The starting design was a minibinder of 65 residues, modelled with two helices lying against a glycerophosphoryl diester phosphodiesterase from Paenibacillaceae.

Target sequence: MRNPCVAHRGWSSLAPENTLSALRLAAEAPDIGWAEIDVQLAGDGTPVLLHDRTLRRTTTGGRREAADLTAEQLGRLDAGSWFSAAYRGEPVPTLAEALREFGGRLRFNIELKRHGGADGLEERVLAAVRDAGMEQRCVLTSFSRGSLLRLRELGGAVPTGLIADSWNGRLPEELRELGCGLLSIDYRALNRERLRRLREAGLRVMAWTIDDYRLIRQHALMDDRLMICTNDPACWREAMRSLPQPHRTWD

Starting binder sequence: MTEKDRILLALLDRWVELAHQIKRALQEQAATGDGERKEGLGAKVARLAAQFREAGVEYNRRAAQ

Structure prediction before any mutation:
């Protein structure tokens, strides 16, 4: 299978982002093996799924932050109505809930979201992954080099990745120094030469966020191992269908 | 191309089309100011999502054969 699809915050074009409903759509779809999710700590230290600093855009929680509420309180908020009335009452899920329900079907790119002094984020996320038995089915990713180094200090049992929004020529060396096997990068920063350098360095690459059919196709043609992070996996499927199929030559 | 391969491709086409129908219904729901229309589109999304789940289950059963 060329160019694995990563469902960005779940299947976020069909269901509210970072919810069990969005993950369920990805898990039930054929050929979708990955989801990306964003994790922060609730006030009681529980990892929960949330992208923004505040609860305002994607929940009924207003200007409060995840750290202002317990996981139980967050689960009582409505995280679905902002997207569609069809999802009214959708809770903010915990990381543990997502891993338990979908870890048998999906691998996860788990982005650690630090806001201010989020003490214990790395430890709590690693514990949730371990408790779910998902160490070999997750990659922990971050923009924060400090978070990646902290994860390495905690034993390095789960693969890690660096998130970057732009290219610089030291990225392959920087990932090696951090102990990261994955570069998660803005698709606009990639070309064939950069992908070749990353491949030669033994690194996996995920391009985010590509929702346009032509752009997905263009990036897939640069490198058949490039992971495609998208809000719209159906668009990814159509783009893959339009490409020459890799042939198995021997077995 | 095997008969299994043709059946699986047809199921993928159906599955993709259902995803498009859901996406269009959601877009229309977001664009309308009419509460009755919004509610009807919500019901349509729910029905299409059920068909989407069924198509995915059918694909997985046949792919495992």
């Amino acid at each position: 299978m060329r160019n694995p699809c990563v469902a960005h915050r779940g299947w976020s074009s069909l269901a509210p982002e970072n919810t069990l409903s969005a993950l369920r759509l990805a898990a039930e779809a054929p050929d979708i093996g990955w989801a990306e999710i964003d994790v922060q700590l609730a006030g009681d230290g529980t990892p929960v799924l949330l992208h923004d600093r505040t609860l305002r855009r994607t929940t009924t929680g207003g200007r409060r932050e995840a750290a202002d509420l317990t996981a139980e309180q967050l689960g009582r908020l409505d995280a679905g109505s902002w997207f569609s009335a069809a999802y009214r009452g959708e809770p903010v899920p915990t990381l543990a809930e997502a891993l338990r329900e979908f870890g048998g079907r999906l691998r996860f790119n788990i982005e650690l979201k630090r806001h201010g002094g989020a003490d214990g984020l790395e430890e709590r996320v690693l514990a949730a992954v371990r408790d779910a038995g998902m160490e070999q089915r997750c990659v922990l990713t971050s923009f924060s080099r400090g978070s990646l180094l902290r994860l390495r200090e905690l034993g390095g049992a789960v693969p890690t990745g660096l998130i970057a929004d732009s290219w610089n020529g030291r990225l392959p060396e920087e990932l090696r120094e951090l102990g990261c096997g994955l570069l998660s990068i803005d698709y606009r920063a990639l070309n064939r030469e950069r992908l070749r350098r990353l491949r030669e360095a033994g690194l996996r690459v995920m391009a985010w966020t590509i929702d346009d059919y032509r752009l997905i196709r263009q990036h897939a043609l640069m490198d058949d191992r490039l992971m495609i992070c998208t809000n719209d996996p159906a668009c990814w499927r159509e783009a893959m269908r339009s490409l020459p199929q890799p042939h198995r030559t021997w077995d | 191309m095997t008969e299994k391969d043709r059946i699986l491709l047809a199921l993928l086409d159906r599955w993709v089309e259902l995803a498009h129908q859901i996406k269009r219904a959601l877009q229309e729901q977001a664009a309308t100011g009419d509460g009755e229309r919004k509610e009807g589109l919500g019901a349509k999304v729910a029905r299409l999502a059920a068909q989407f789940r069924e198509a995915g289950v059918e694909y997985n059963r046949r792919a495992a054969q």

Along binder helix 1, L12 and W15 rested against target P30 and its surroundings, V16 against target R237 and E238, and A19 against target W11. Binder I22 and L26 shared target L14, with L26 also reaching target F83. Binder D13 and K23 formed salt bridges with target R241 and D232, respectively, while binder H20 and Q29 hydrogen-bonded to target E238 and S84. From helix 2, V45 met target A86, F52 met target W11 and L25, R53 paired with target E28, and Y59 leaned on target P30.

All structures and changes in binding described here came from computation, not experiment. Each mutant was compared with the template, the best design up to that point, and its mutations, always in the binder, were carried forward only if it became the new template.

The first mutant combined I22Q and K23E, which produced much weaker predicted binding. No reliable placement on the target emerged. Glutamine put a polar group where isoleucine had covered target L14, and glutamate reversed the charge that had paired with target D232. Either change could have been responsible.

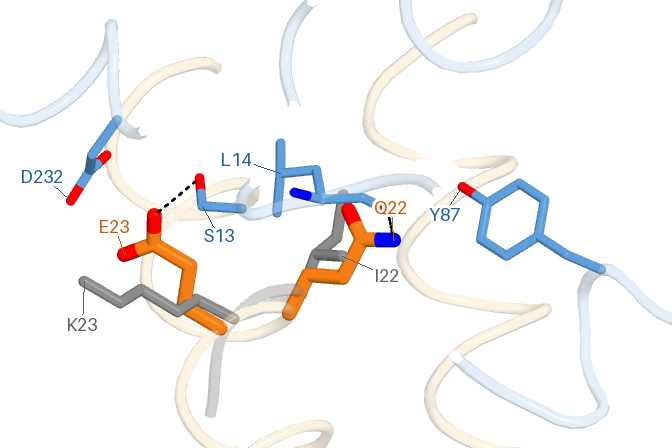
K23E and I22Q are shown near target L14, Y87 and D232, with old side chains in gray, new ones in orange and target residues in blue. Dashes in these pictures mark polar contacts in a single prediction; the text goes by what most predictions agree on, which may be fewer bonds.

With D13Q and L26Y, computed affinity moved sharply downward. The bound arrangement was again uncertain. The mutant gave up the charge facing target R241 and replaced the leucine on target L14 and F83 with a bulkier ring, and the two effects could not be separated.

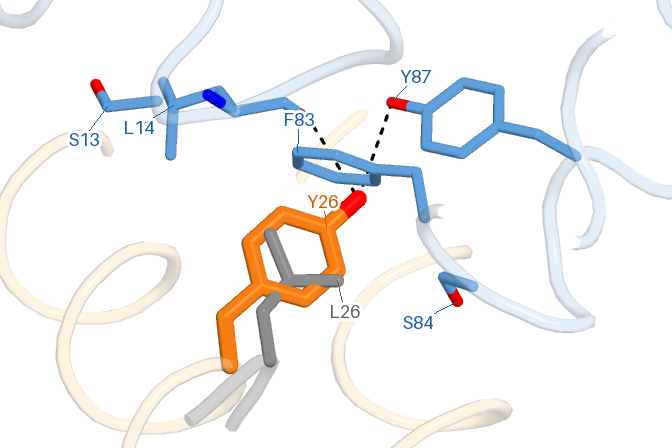
L26Y is shown among target L14, F83, S84 and Y87.

Engineered into the template, Q29E and R53K greatly tightened predicted binding. Binder E29 kept the hydrogen bond to target S84, packed against that residue and added a bond to the backbone of target A85, as suits a carboxylate beside a loop. Binder K53 still touched target E28 but lacked arginine's salt bridge. The contacts pointed toward position 29, though this pair alone could not assign the credit. Both mutations entered the template.

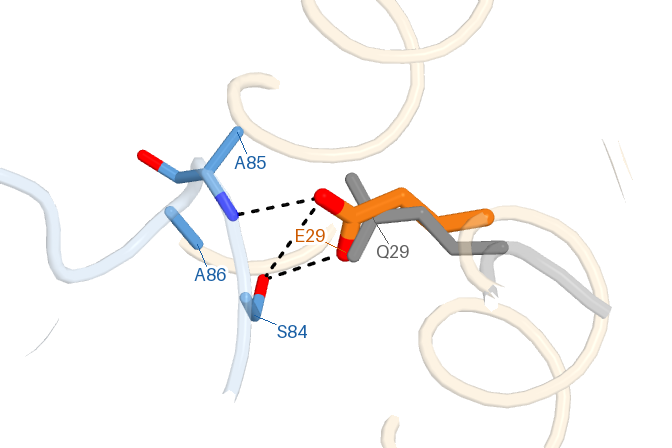
Q29E is shown beside target S84, A85 and A86.

The binder was next changed by V16G and F52Y, and a large impairment of modelled binding followed. Valine had rested on target R237 and E238, whereas glycine, which also tends to destabilize helices, only grazed R237. Binder Y52 retained target W11 and L25 and hydrogen-bonded to the L25 backbone, but lost the phenylalanine's contacts with target E28 and A29. Poorer packing at either site may have outweighed the new bond.

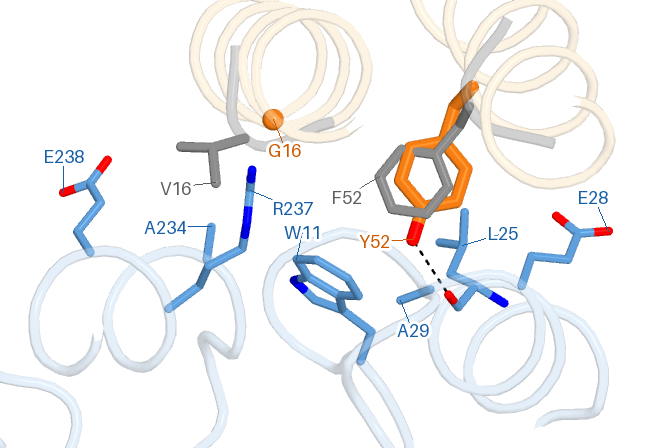
F52Y and V16G are shown with target W11, L25, R237 and E238.

What K38M produced was much weaker predicted binding. Binder K38, in helix 2, had made no persistent contact with the target, yet the mutant could not be placed with confidence. The contacts did not explain this result.

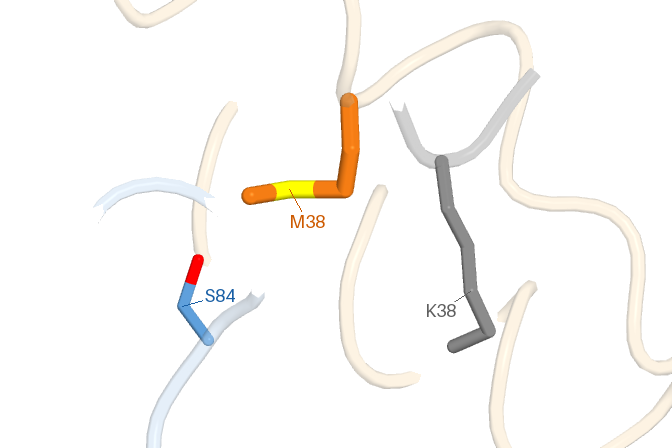
K38M is superimposed on the template's pose near target S84.

For E29K, the direction of expected affinity was steeply downward. The model no longer settled on a dependable complex. Glutamate had hydrogen-bonded to target S84 and the A85 backbone, and lysine, being positive and unable to accept such bonds, was probably a poor match for that loop.

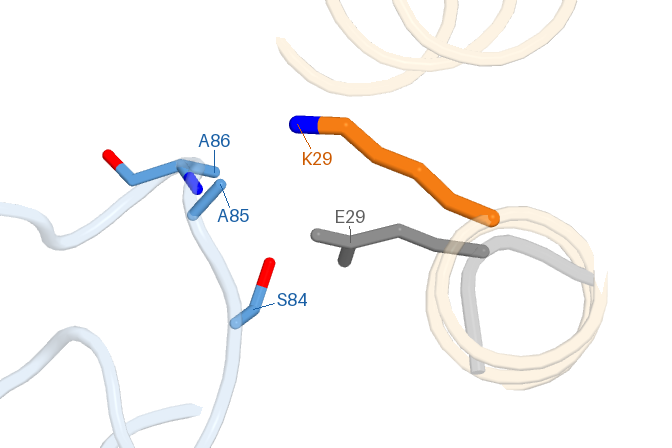
E29K is shown with target S84, A85 and A86.

Introduced at the same position, E29N loosened predicted binding. Asparagine maintained none of glutamate's contacts with target S84 and A85. Its amide can accept hydrogen bonds, but the side chain is neutral and one carbon shorter, so it may have lacked the reach or the charge to hold the loop.

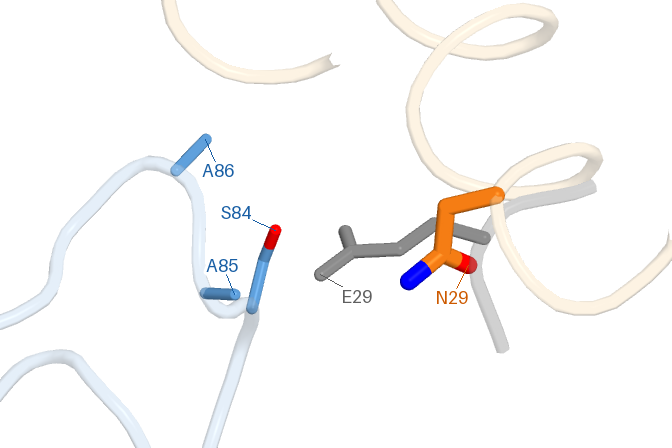
E29N is shown alongside target S84, A85 and A86.

The mutation D5E was followed by an enhancement of computed binding. Neither aspartate nor glutamate engaged the target consistently. Elsewhere, binder L12 gained target D31 and binder V16 gained target A234, while binder W15 exchanged target W11, I32 and R237 for E28. Glutamate's greater helix propensity might have helped indirectly, but the contacts gave no direct explanation. D5E joined Q29E and R53K in the template.

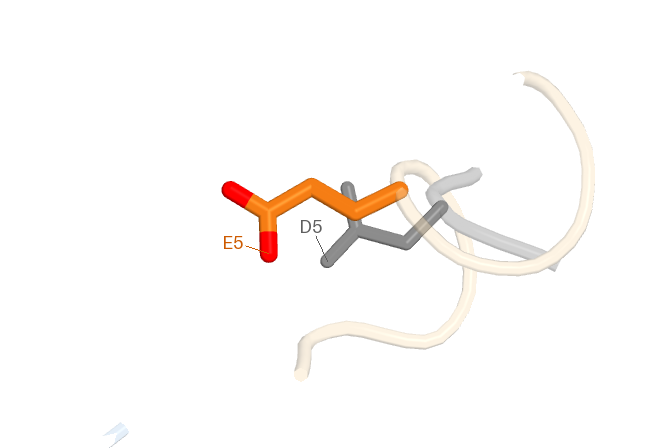
D5E is shown on the binder, with no target residue near enough to draw.

E29Q, which restored the starting residue, produced far weaker predicted binding. Glutamine kept the hydrogen bond to target S84 but lost the packing there and the bond to the target A85 backbone. New contacts from binder E5 and L8 to target W250 evidently did not compensate. By isolating position 29, this mutant supported the inference that glutamate had contributed to the earlier gain from Q29E and R53K.

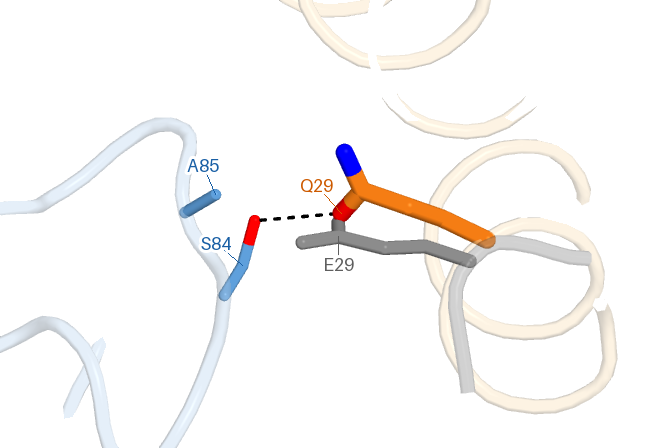
E29Q is shown next to target S84 and A85.

With L12P, modelled affinity went down. Leucine had nestled among target P30, D31 and R237, while proline held no lasting contact, although binder D13 acquired a salt bridge to target R237. Proline also lacks the backbone amide hydrogen used within a helix, so distortion may have added to the lost packing.

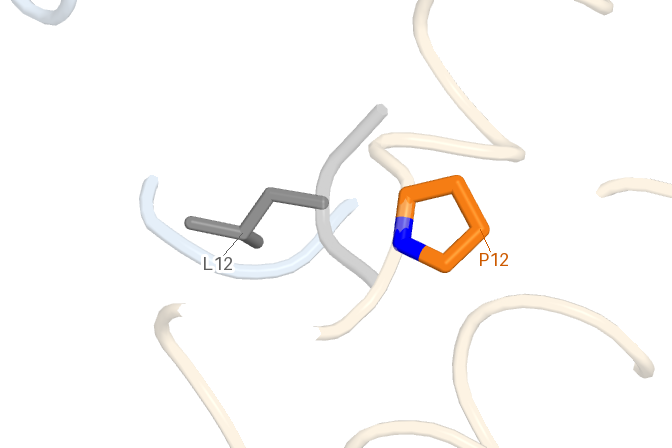
L12P is shown with the old binder overlaid on the new pose and no target residue in drawing range.

Built into the template together, I22Y and F52L loosened predicted binding. The binder shifted on the target. Its Y22 preserved the contact with target L14 and added a hydrogen bond to target Y87. Its L52, however, only brushed target L14 and L25, where phenylalanine had by then covered target W11, L14, L25 and E28. An underfilled patch was a plausible cause, though neither mutation was tested alone.

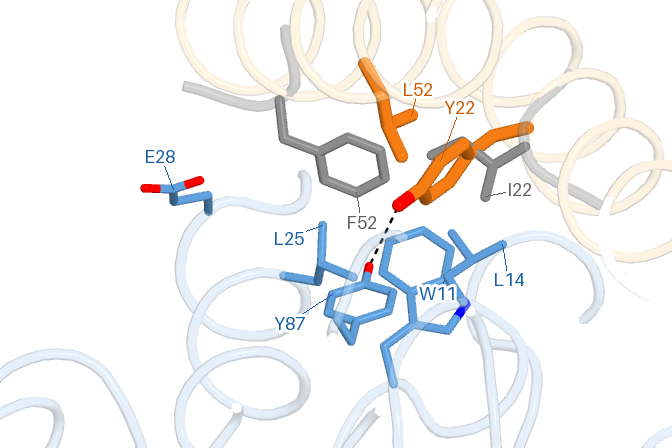
F52L and I22Y are shown with target W11, L14, L25, E28 and Y87.

When the binder was changed by L26H, computed binding was severely impaired. Like leucine, histidine lay against target L14 and F83, and it also reached target Y87 and hydrogen-bonded to the target L14 backbone. The cost of partly burying a polar ring may have exceeded those gains. The contacts that had appeared with D5E were lost as well.

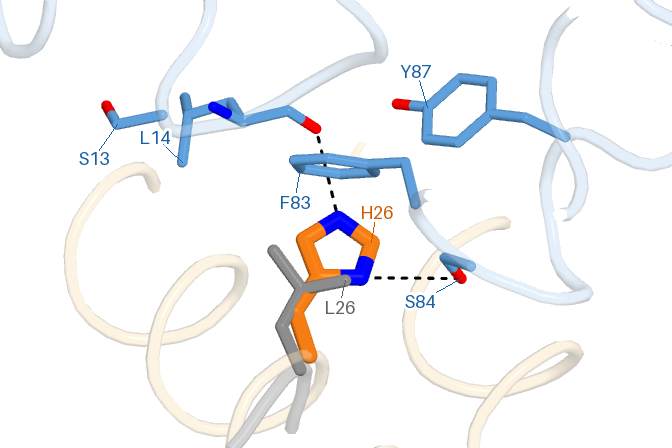
L26H is shown amid target L14, F83 and Y87.

F52R produced much weaker modelled binding. Phenylalanine's close fit against target W11, L14, L25 and E28 gave way to glancing contacts with target W11, L14 and L25. Arginine formed no salt bridge with target E28, and its charge was probably ill suited to this largely hydrophobic patch.

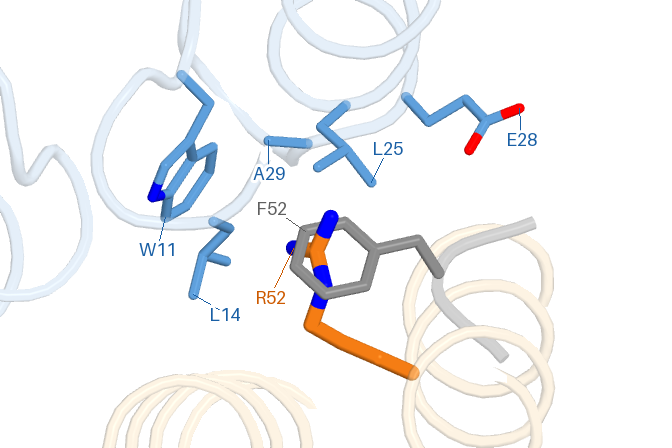
F52R is shown facing target W11, L14, L25 and E28.

For L12K, the predicted change in affinity was downward. Lysine retained leucine's contacts with target P30, D31 and R237 and formed a salt bridge with D31, but it also brought a positive charge close to target R237. Repulsion and the cost of shedding water may have more than cancelled the attraction.

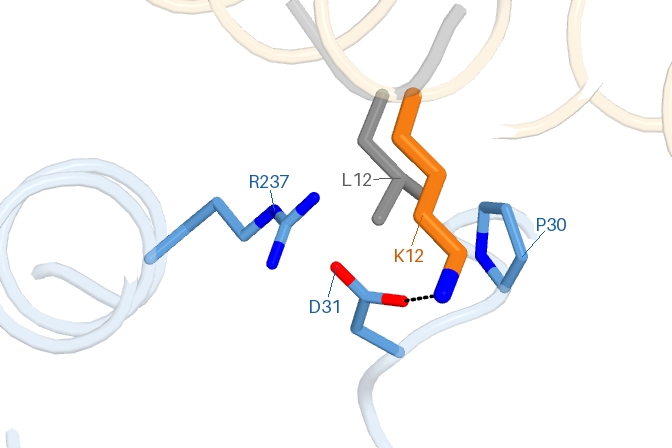
L12K is shown among target P30, D31 and R237.

Placed in the template, W15H left expected binding about the same. Tryptophan had spanned target E28, A29 and P30, whereas histidine touched only A29. Either the large ring had contributed little, or new contacts, such as binder L9 with target R241, offset the losses. The template kept W15.

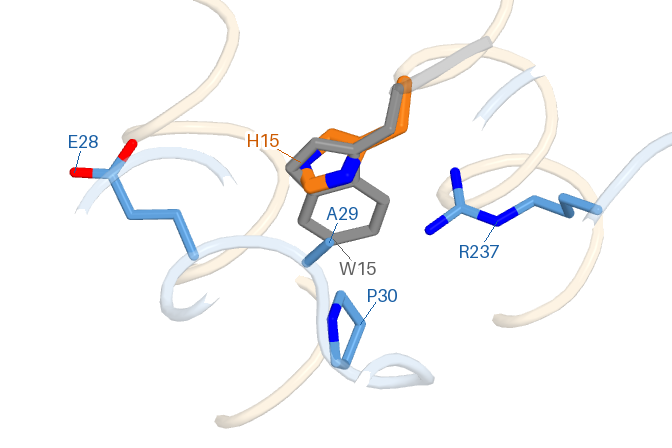
W15H is shown with target E28, A29, P30 and R237.

The binder was then altered by E29V and V45M, and an impairment of predicted binding followed. In a shifted pose, valine merely skimmed target S84, A85 and A86, with no side-chain group to replace glutamate's hydrogen bonds. Binder M45 lost the contacts that V45 had made with target A86 and Y87. Both mutations withdrew support from the same loop, so either could have mattered.

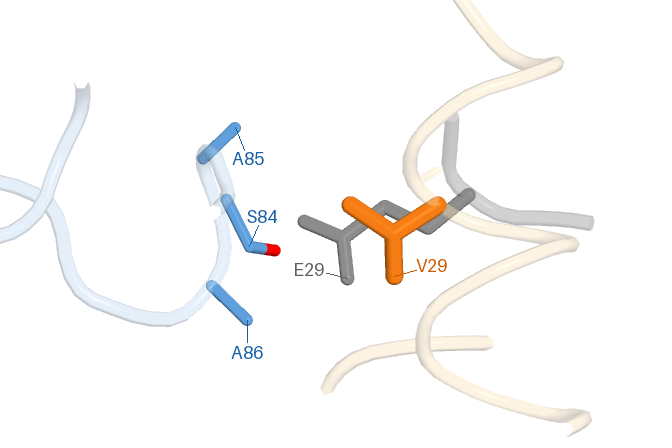
E29V is shown near target S84, A85 and A86, with the old binder overlaid on the new pose.

Together, D13L and A46Q produced far weaker computed binding. No trustworthy bound structure was obtained. Leucine could not sustain aspartate's salt bridge with target R241, and glutamine added bulk where alanine had lightly touched target A86. The result resembled that of the mutant containing D13Q, but both carried a second mutation.

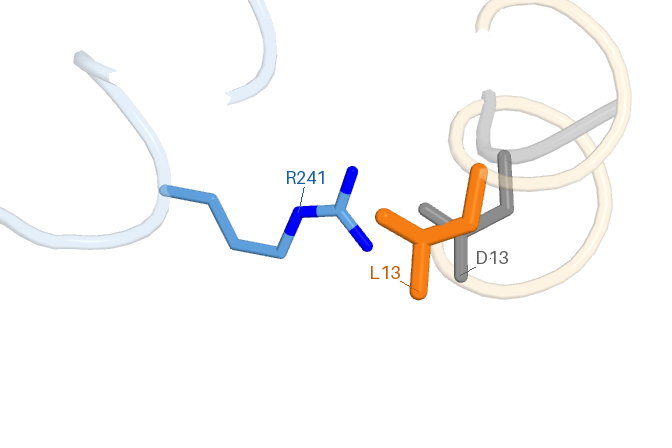
D13L is superimposed on the template's pose beside target R241.

With W15Q, predicted affinity moved upward. In place of tryptophan's packing against target E28, A29 and P30, glutamine hydrogen-bonded to the target E28 backbone and to target R237. Its flexible amide can both donate and accept, which may explain why it helped where histidine, making neither bond, had not. W15Q was carried forward.

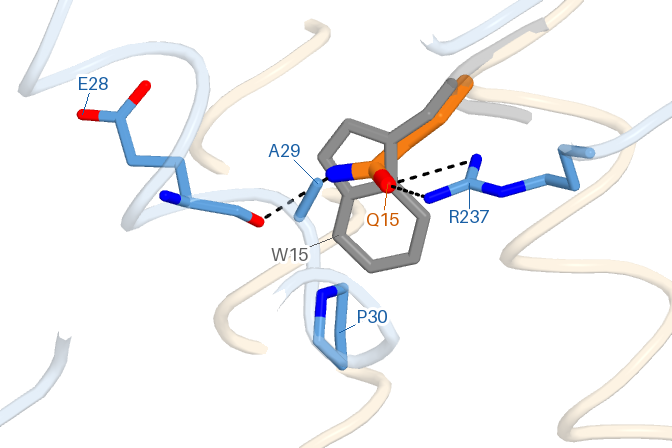
W15Q is shown beside target E28, A29, P30 and R237.

The best design of the series therefore carried D5E, W15Q, Q29E and R53K. It had a confidently modelled interface and was predicted to bind far better than the starting design.

Final binder sequence: MTEKERILLALLDRQVELAHQIKRALQEEAATGDGERKEGLGAKVARLAAQFKEAGVEYNRRAAQ

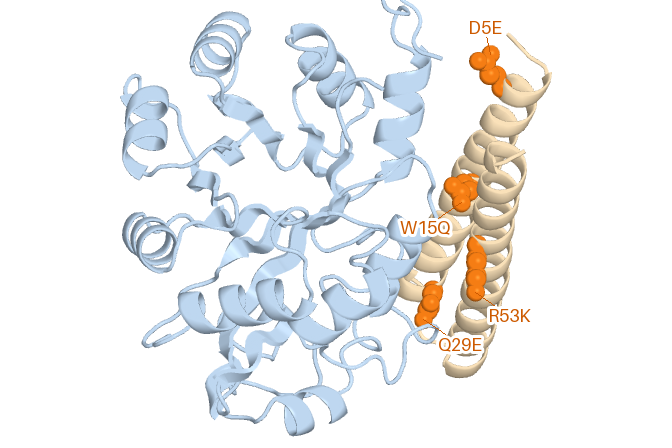
The whole final complex is shown with the target in pale blue, the binder in pale orange and the side chains that differ from the start as orange spheres.

For this target, the predictions favored hydrophobic packing supported by well-placed polar groups. The preferred nonpolar residues were binder F52 on target W11 and L25, binder L26 on target L14 and F83, and binder L12 beside target P30. Among polar residues, they favored glutamate at binder position 29 for target S84 and A85, and glutamine at binder position 15 to link target E28 and R237. Glutamate was also preferred to aspartate at binder position 5, away from direct contact. Binder V16, I22 and V45, and the salt bridges from binder D13 and K23 to target R241 and D232, appeared worth keeping, although these positions, like binder position 53, were changed only in double mutants.

The predictions disfavored proline or lysine at binder position 12, histidine at 26, arginine at 52, methionine at 38 and every alternative tried for glutamate at 29. They suggested avoiding polar or charged groups in the sites held by leucine and phenylalanine, even when the substitution offered a new hydrogen bond or salt bridge.